How does an antibody grip a surface where bulky tryptophans, small polar threonines and charged glutamates lie side by side? That is the problem posed by this mostly helical site on a DUF7674 domain-containing protein from Pseudomonadota.

Target: MMGREELLGALVAASGGVQAAYEEILDAWGSEEPPVTTLLAALGYRIAEDFDSTDVDANRRLFSLIEQAMESGDNGLRTVVATGLIEALAVRAVQTEGLWKRMAPLLGPRSLYHAEAWLSE

Starting antibody Fv: VH: QVQLVQSGAEVKKPGSSVKVSCKASGYTSKRLFISWVRQAPGQGLEYLGIILINPDLTNYNEKFKGRVTITADKSTSTAYMELSSLRSEDTAVYYCARGYRTLRLSFLPFDVWGQGTMVTVSS VL: DVVMTQSPLSLPVTLGQPASISCRSSQSLRLNETNTGLYWFQQRPGQSPRRLIYEASKRSSGVPDRFSGSGSGTDFTLKISRVEAEDVGVYYCMQYRDELYTFGQGTKLEIK

Predicted starting complex, target first:
Amino acid sequence: MMGREELLGALVAASGGVQAAYEEILDAWGSEEPPVTTLLAALGYRIAEDFDSTDVDANRRLFSLIEQAMESGDNGLRTVVATGLIEALAVRAVQTEGLWKRMAPLLGPRSLYHAEAWLSE
Amino acid sequence: QVQLVQSGAEVKKPGSSVKVSCKASGYTSKRLFISWVRQAPGQGLEYLGIILINPDLTNYNEKFKGRVTITADKSTSTAYMELSSLRSEDTAVYYCARGYRTLRLSFLPFDVWGQGTMVTVSS
Amino acid sequence: DVVMTQSPLSLPVTLGQPASISCRSSQSLRLNETNTGLYWFQQRPGQSPRRLIYEASKRSSGVPDRFSGSGSGTDFTLKISRVEAEDVGVYYCMQYRDELYTFGQGTKLEIK
């Protein structure tokens, strides 16, 4: 069962942009630990922001990892990924014309369902 | 104006289960969430769990370790909290409360509370 | 787990005088650069709780301006500038950052 630390490590390993965002948020928080939803939101925003400049295989890996987290039996993990990472990713994607249409086909079914529900409000 | 109306008081024997309902009336939004909190007689407030009404995502206080289940029926705007394997220390008033989430990822919790449901567990 | 500690637990106040309730958390309640996950609730005798303050310092709709919240990091205060008879009840602080809400023990406010 994927845990929060395993997810973060895998996301960071899959993309230099995600690694940079992770380091930036930790630096901004200094000796404090950021809330997990704040951290995941920073990562989700960056994944969308970098979508067109990120290697296709890296993007597929990132979205696969996100979907694996949404498939977890851990209710807490699913909730923080949904409300942190996925919502931020979706909000960022709609800020760039056409990006959501290009990105949405790569999202897994649980991720896509949540993102579409959030955006339809 | 949203109101939360809960089901009536219950008297239960140890080892049984209780299911409390919480119906939202008035205008609602899909960014709302429902939380459950309890209060034993003369005691403070204790968080049980939360459900995001759309989609159906939940998070629970680990203290209850699978004894609590929170569900929702979107067609009736009703959330449910079920507590199983009841013990005398589960005697409490059970509240539902709602909040909402903003696009800035802020939680605004507990802006409307239900009237409470007294659950008494006695042999 | 985040532990929330209120003081005092019992607060007798003369009608018309100010009241101050302290809340301390075991961890910083910073949510981001501008928001803090600290909330205040009032529970009048026989009633459901009511939210007074959200994000440490913001009053909920319909809450009189004699109520104010302040603080940051781990130390927070609820103030009532002039206590009225209707203010009798128990006051709770609560934290939420991303996973669980945790309540303080409550402060019982009474008119002496």

Structures and outcomes alike are computed rather than measured, with each effect drawn from a comparison of predicted interfaces. Binder residues are marked heavy or light and numbered sequentially along each chain; all others belong to the target. Each variant is made from and compared with the baseline, the best design so far.

Q: Heavy R101F replaces a CDR-H3 arginine that forms a salt bridge with target Glu87 and rests against Thr83 and Trp118. How does it affect affinity?

A: Predicted affinity falls sharply, and the mutation is dropped. No reliable bound arrangement emerges. Phenylalanine offers bulk but no hydrogen bond donor, so it probably leaves Glu87 without a polar partner.

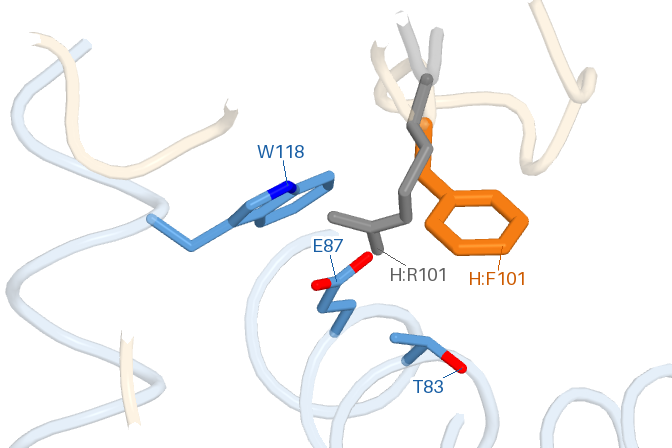
Heavy R101F is shown with the old side chain in gray, the new one in orange, and target Thr83, Glu87 and Trp118 in blue. In every panel, a dashed line is a polar contact in that particular model; the text follows the consensus of the predictions, so the two can differ.

Q: Heavy L57H + light D98Y changes a CDR-H2 leucine that grazes target Arg78, Thr79, Ala82 and His114, and a CDR-L3 aspartate that lies against Pro35, Val36 and Thr37 and hydrogen-bonds to the Val36 backbone. Is this variant a weaker or stronger partner?

A: Much weaker, by prediction, so the baseline stands. The complex cannot be placed with confidence. A large ring may disrupt the aspartate's backbone bond, but either mutation could be responsible.

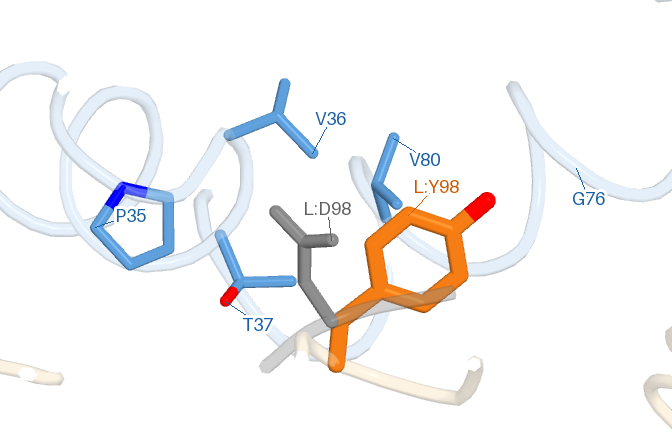
Light D98Y is shown with target Pro35, Val36, Thr37, Gly76 and Val80.

Q: Heavy L103R replaces a CDR-H3 leucine resting on target Trp118. Is it true, as a colleague thinks, that the variant binds more poorly?

A: No, it is predicted to bind more strongly and becomes the baseline. Arginine keeps Trp118, reaches Val91 and Leu119, and hydrogen-bonds to the Leu119 backbone. The backbone of heavy Arg31 also gains a bond to Glu121. A longer side chain with a polar tip plausibly combines packing with hydrogen bonding.

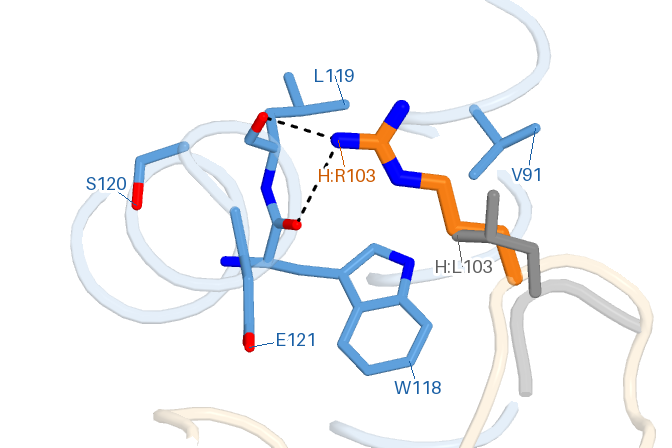
Heavy L103R is shown with target Val91, Trp118, Leu119 and Glu121.

Q: Light E99H alters a CDR-L3 glutamate that touches target Thr79 and Thr83 and hydrogen-bonds to the latter. Does it leave binding intact?

A: Yes, and predicted binding improves, so it is carried forward. Histidine makes the same contacts, while light Asp98 stops packing against Thr37. The contacts do not explain the gain, though removing a negative charge may help, since Glu87 lies one helical turn from Thr83.

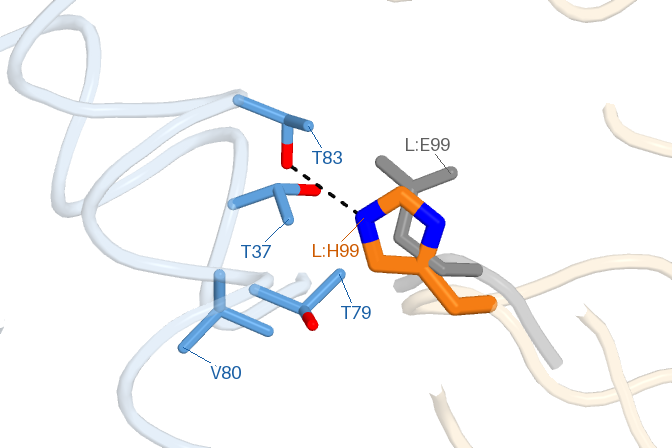
Light E99H is shown with target Thr37, Thr79, Val80 and Thr83.

Q: Light R30Y + L31F changes two CDR-L1 residues, an arginine lying against target Trp29 and a leucine whose backbone hydrogen-bonds to Thr38. What is the effect on affinity?

A: No effect is discernible in the prediction, and the pair is not kept. Tyrosine only brushes Trp29, while phenylalanine meets Trp29 and Pro35 but lacks the Thr38 bond. Heavy Arg104 gains contact with Glu87, Ala88 and Val91. Gains and losses may cancel.

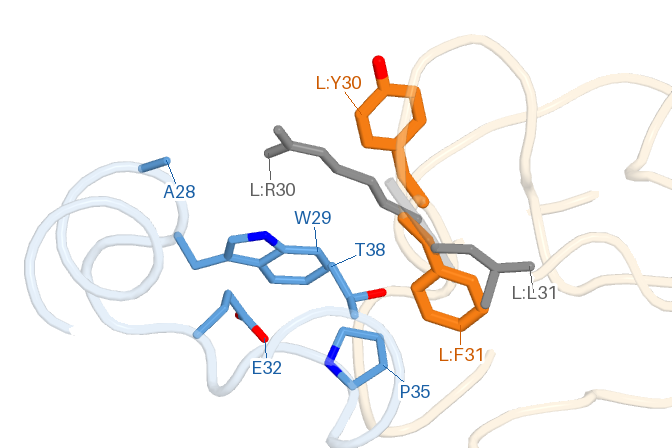
Light R30Y + L31F is shown with target Trp29, Glu32, Pro35 and Thr38.

Q: Light H99D replaces the histidine that sits against target Thr79 and bonds to Thr83. Does this make a weaker or stronger partner?

A: Weaker, the prediction suggests, so histidine stays. Aspartate preserves those contacts, and light Asp98 regains its packing against Thr37. Both acids fare worse than histidine here, which points to charge as the likely cause.

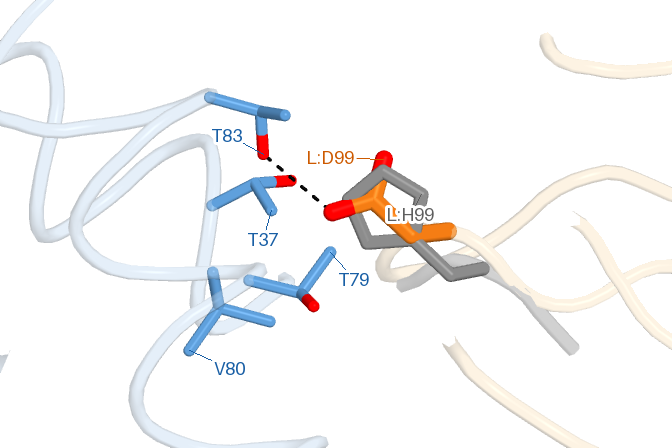
Light H99D is shown with target Thr37, Thr79, Val80 and Thr83.

Q: Light D98S shortens an aspartate that lies against target Pro35 and Val36 and hydrogen-bonds to Thr37 and the backbones of Val36 and Thr37. A colleague expects poorer binding; do you agree?

A: Yes, computed binding is weaker, and aspartate stays. Serine keeps the hydrogen bonds but packs against Thr37 in place of Pro35 and Val36. Those bonds alone seem insufficient, so aspartate's fit or charge probably matters too.

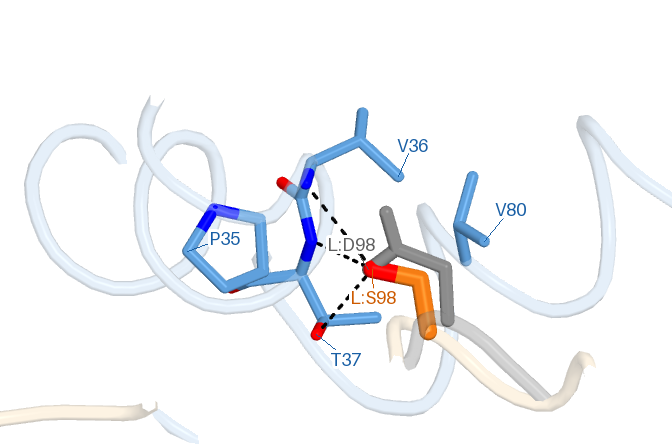
Light D98S is shown with target Pro35, Val36, Thr37 and Val80.

Q: Heavy L52E replaces a CDR-H2 leucine in faint contact with target Thr79 and Thr83. Is binding left intact?

A: No, predicted binding is severely impaired, and the variant is set aside. The new carboxylate sits close to Glu87. Heavy Asn54 gains a hydrogen bond to Tyr113, but heavy Ser29 and heavy Lys30 lose theirs to Glu121. Repulsion between the two acids is the likeliest explanation.

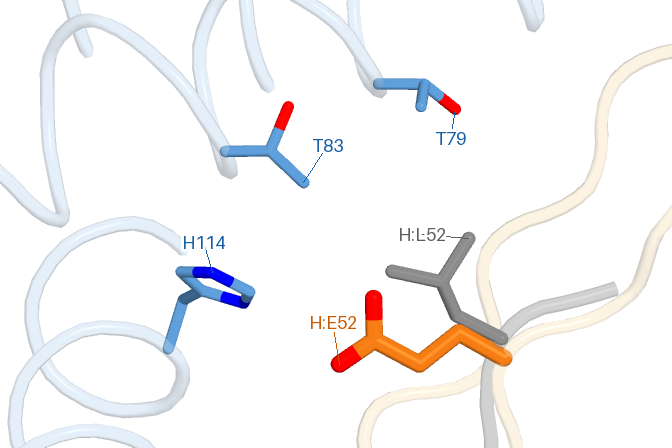
Heavy L52E is shown with target Thr79, Thr83 and His114.

Q: Heavy L32Y + F110G changes a CDR-H1 leucine and a CDR-H3 phenylalanine, neither in steady contact with the target. How does affinity respond?

A: Predicted affinity increases, and both mutations join the baseline. Neither new residue makes lasting contact, but heavy Arg104 settles against Glu87, Ala88 and Val91. Those same contacts brought no net gain with light R30Y + L31F, so they are an uncertain explanation. A change in loop shape is plausible, and neither mutation can be credited alone.

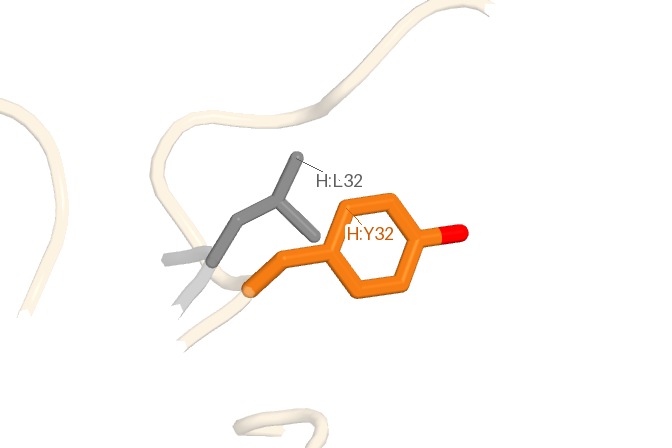
Heavy L32Y is shown with no target residue close enough to draw.

Q: Heavy P55E replaces a CDR-H2 proline resting on target Tyr113. Is the variant a weaker or stronger partner?

A: Apparently neither, as modelled, so proline stays. Glutamate touches Tyr113 and His114 and hydrogen-bonds to the latter. However, heavy Leu57 loses contact with Ala82 and heavy Phe107 with Thr83, which may offset the new bond.

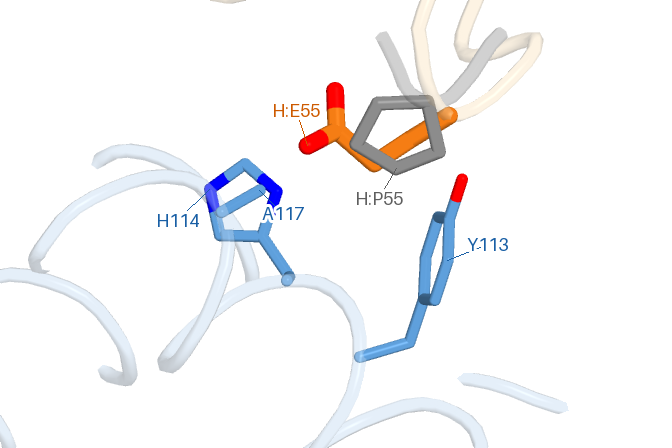
Heavy P55E is shown with target Tyr113, His114 and Ala117.

Q: Heavy N54H replaces a CDR-H2 asparagine hydrogen-bonded to target Tyr113. Does it bind more poorly, as a colleague suspects?

A: No, predicted binding is comparable, and the baseline is unchanged. Histidine gives up the bond and only skims Ala117, suggesting that this bond contributes little.

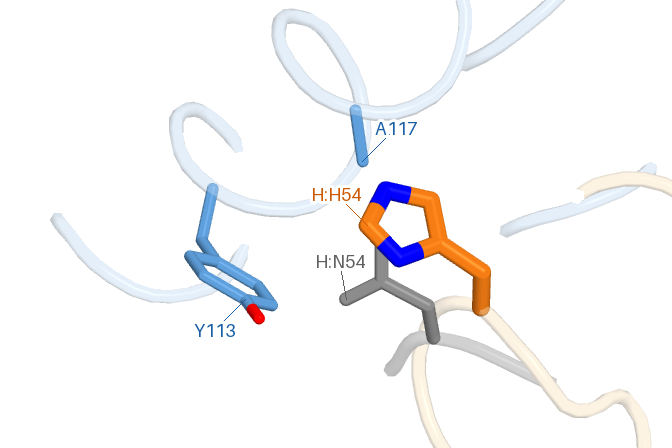
Heavy N54H is shown with target Tyr113 and Ala117.

Q: Heavy R104K changes the CDR-H3 arginine lying across target Glu87, Ala88, Val91 and Trp118. Does it leave binding intact?

A: Yes, predicted binding is essentially untouched, though lysine is not adopted. It makes no stable contact, and heavy Leu105, heavy Phe107 and light Ser28 lose contacts with Thr37, Thr83 and Glu32, respectively. New packing may compensate, as heavy Arg103 meets Val91 and Trp118 and heavy Lys30 meets Ala117.

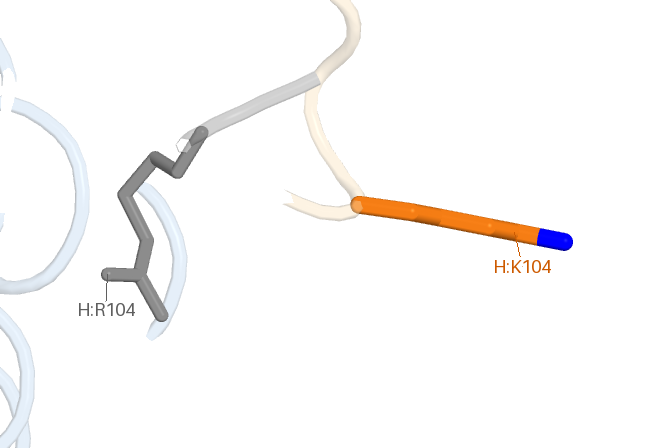
Heavy R104K is shown with the old binder laid onto the new pose and no target residue near enough to draw.

Q: Heavy R101H replaces the arginine that pairs with target Glu87 and leans on Trp118. What happens to affinity?

A: Computed affinity shows no clear change, and arginine stays. Histidine hydrogen-bonds to Glu87 and packs against it and Trp118, while heavy Leu105 gains contact with Thr38. Taken with the phenylalanine result, this suggests that Glu87 needs a polar partner but not necessarily a salt bridge.

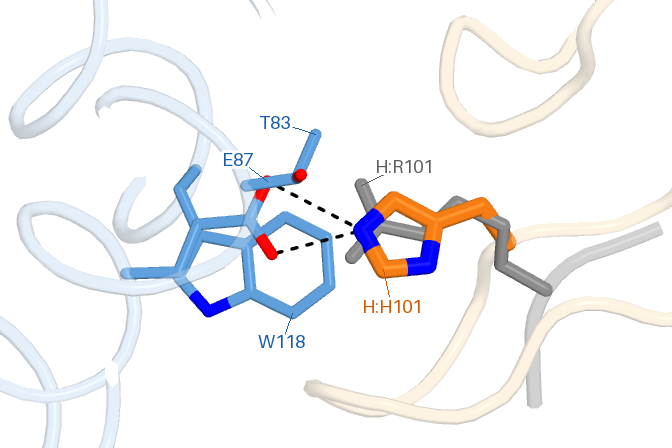
Heavy R101H is shown with target Thr83, Glu87 and Trp118.

Q: Light H99D, now on the baseline containing heavy L32Y + F110G, replaces the histidine touching target Thr79 and bonded to Thr83. Is this partner weaker or stronger?

A: Weaker again in the prediction, so histidine remains. Aspartate keeps the local contacts. Heavy Lys30 gains packing with Ala117 and light Asp98 with Thr37, but heavy Arg104 leaves Glu87 and Val91, and heavy Phe107 leaves Thr83. The repeat supports the inference that negative charge is unwelcome here.

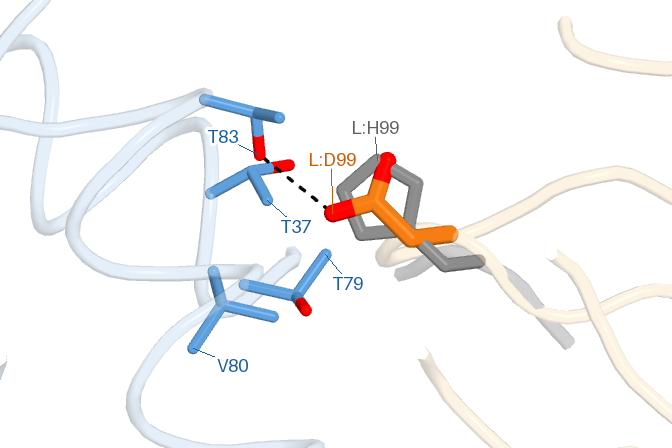
Light H99D is shown beside target Thr37, Thr79, Val80 and Thr83.

Q: Heavy R103L + light H99E restores two starting residues, replacing an arginine that now only grazes target Trp118 and the histidine at Thr79 and Thr83. Would you share a colleague's view that it binds more poorly?

A: Yes, predicted binding weakens, and the baseline holds. Leucine rests on Trp118 and glutamate keeps the threonine contacts. Heavy Lys74 gains a hydrogen bond to Tyr113, while heavy Arg104 loses Glu87, Ala88 and Val91. The result agrees with the earlier single mutations, although it cannot apportion the loss.

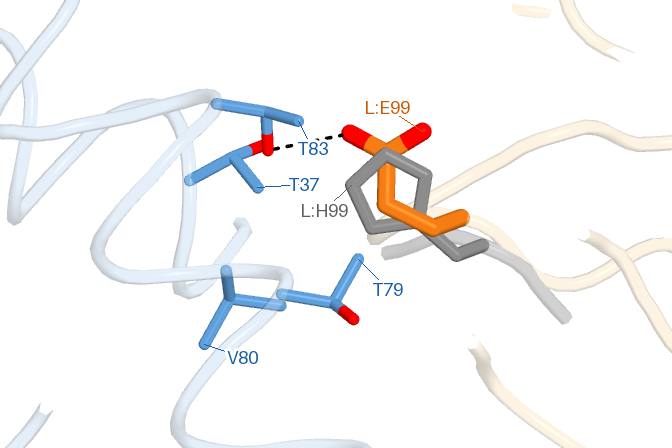
Light H99E is shown with target Thr37, Thr79, Val80 and Thr83.

Q: Heavy P55E + light L31K replaces the proline on target Tyr113 and the leucine whose backbone bonds to Thr38. Does binding stay intact?

A: Yes, modelled binding is about the same, and neither mutation is kept. Glutamate lies against His114, while lysine only brushes Trp29, Pro35 and Thr38. Heavy Ser29 and heavy Lys30 lose their bonds to Glu121, and heavy Leu57 leaves Ala82. The contacts do not explain why these losses cost so little.

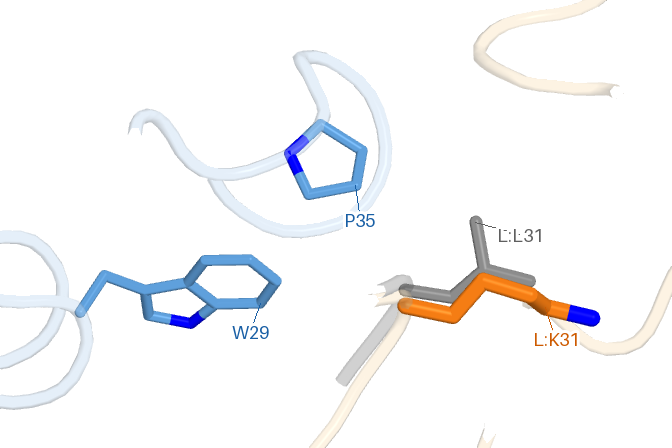
Light L31K is shown with target Trp29 and Pro35.

Q: Heavy S29K replaces a CDR-H1 serine hydrogen-bonded to target Glu121. How is affinity affected?

A: There is no discernible predicted effect, and serine stays. Lysine finds no steady partner, and the heavy Lys30 backbone also loses its bond to Glu121. These bonds to the target's last residue appear dispensable, perhaps because chain ends tend to be mobile.

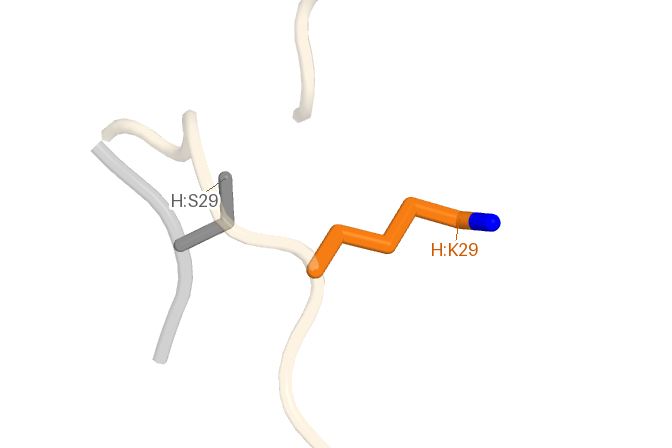
Heavy S29K is shown with the old binder laid onto the new pose and no target residue near enough to draw.

The best design carries heavy L32Y + L103R + F110G and light E99H. It is predicted to bind far better than the start, with a confidently modelled interface.

Final design: VH: QVQLVQSGAEVKKPGSSVKVSCKASGYTSKRYFISWVRQAPGQGLEYLGIILINPDLTNYNEKFKGRVTITADKSTSTAYMELSSLRSEDTAVYYCARGYRTRRLSFLPGDVWGQGTMVTVSS VL: DVVMTQSPLSLPVTLGQPASISCRSSQSLRLNETNTGLYWFQQRPGQSPRRLIYEASKRSSGVPDRFSGSGSGTDFTLKISRVEAEDVGVYYCMQYRDHLYTFGQGTKLEIK

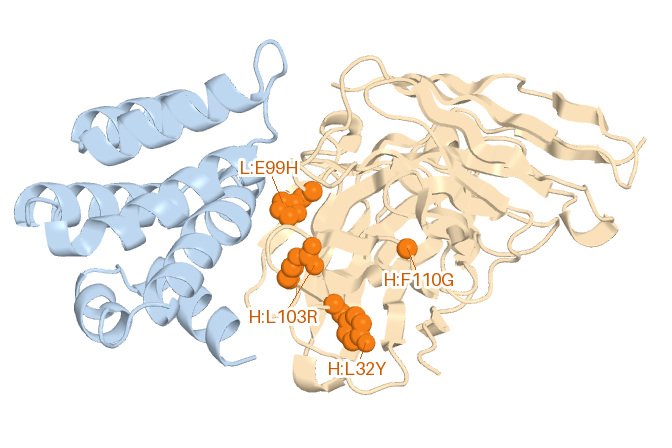
The whole final complex is shown with the target in pale blue, the binder in pale orange, and side chains that differ from the start as orange spheres.

The predictions favor an interface carried by CDR-H3 and CDR-L3. Heavy position 101 calls for a side chain that can bond to target Glu87 while touching Trp118, as arginine and histidine both do. Light position 98 does best with aspartate, fitted against Pro35 and Val36 and bonded to the target backbone. Histidine is preferred at light 99, against Thr79 and Thr83, and arginine over leucine at heavy 103. Heavy Tyr32 and heavy Gly110 are favored as a pair, apparently indirectly. Heavy 29, 54, 55 and 104 and light 30 and 31 tolerate the mutations tried without benefiting.

The predictions disfavor phenylalanine at heavy 101, serine at light 98, the pairing of heavy His57 with light Tyr98, and acids at heavy 52 or light 99. Negative charge seems acceptable elsewhere, but is best kept away from the stretch of target helix bearing Thr83 and Glu87.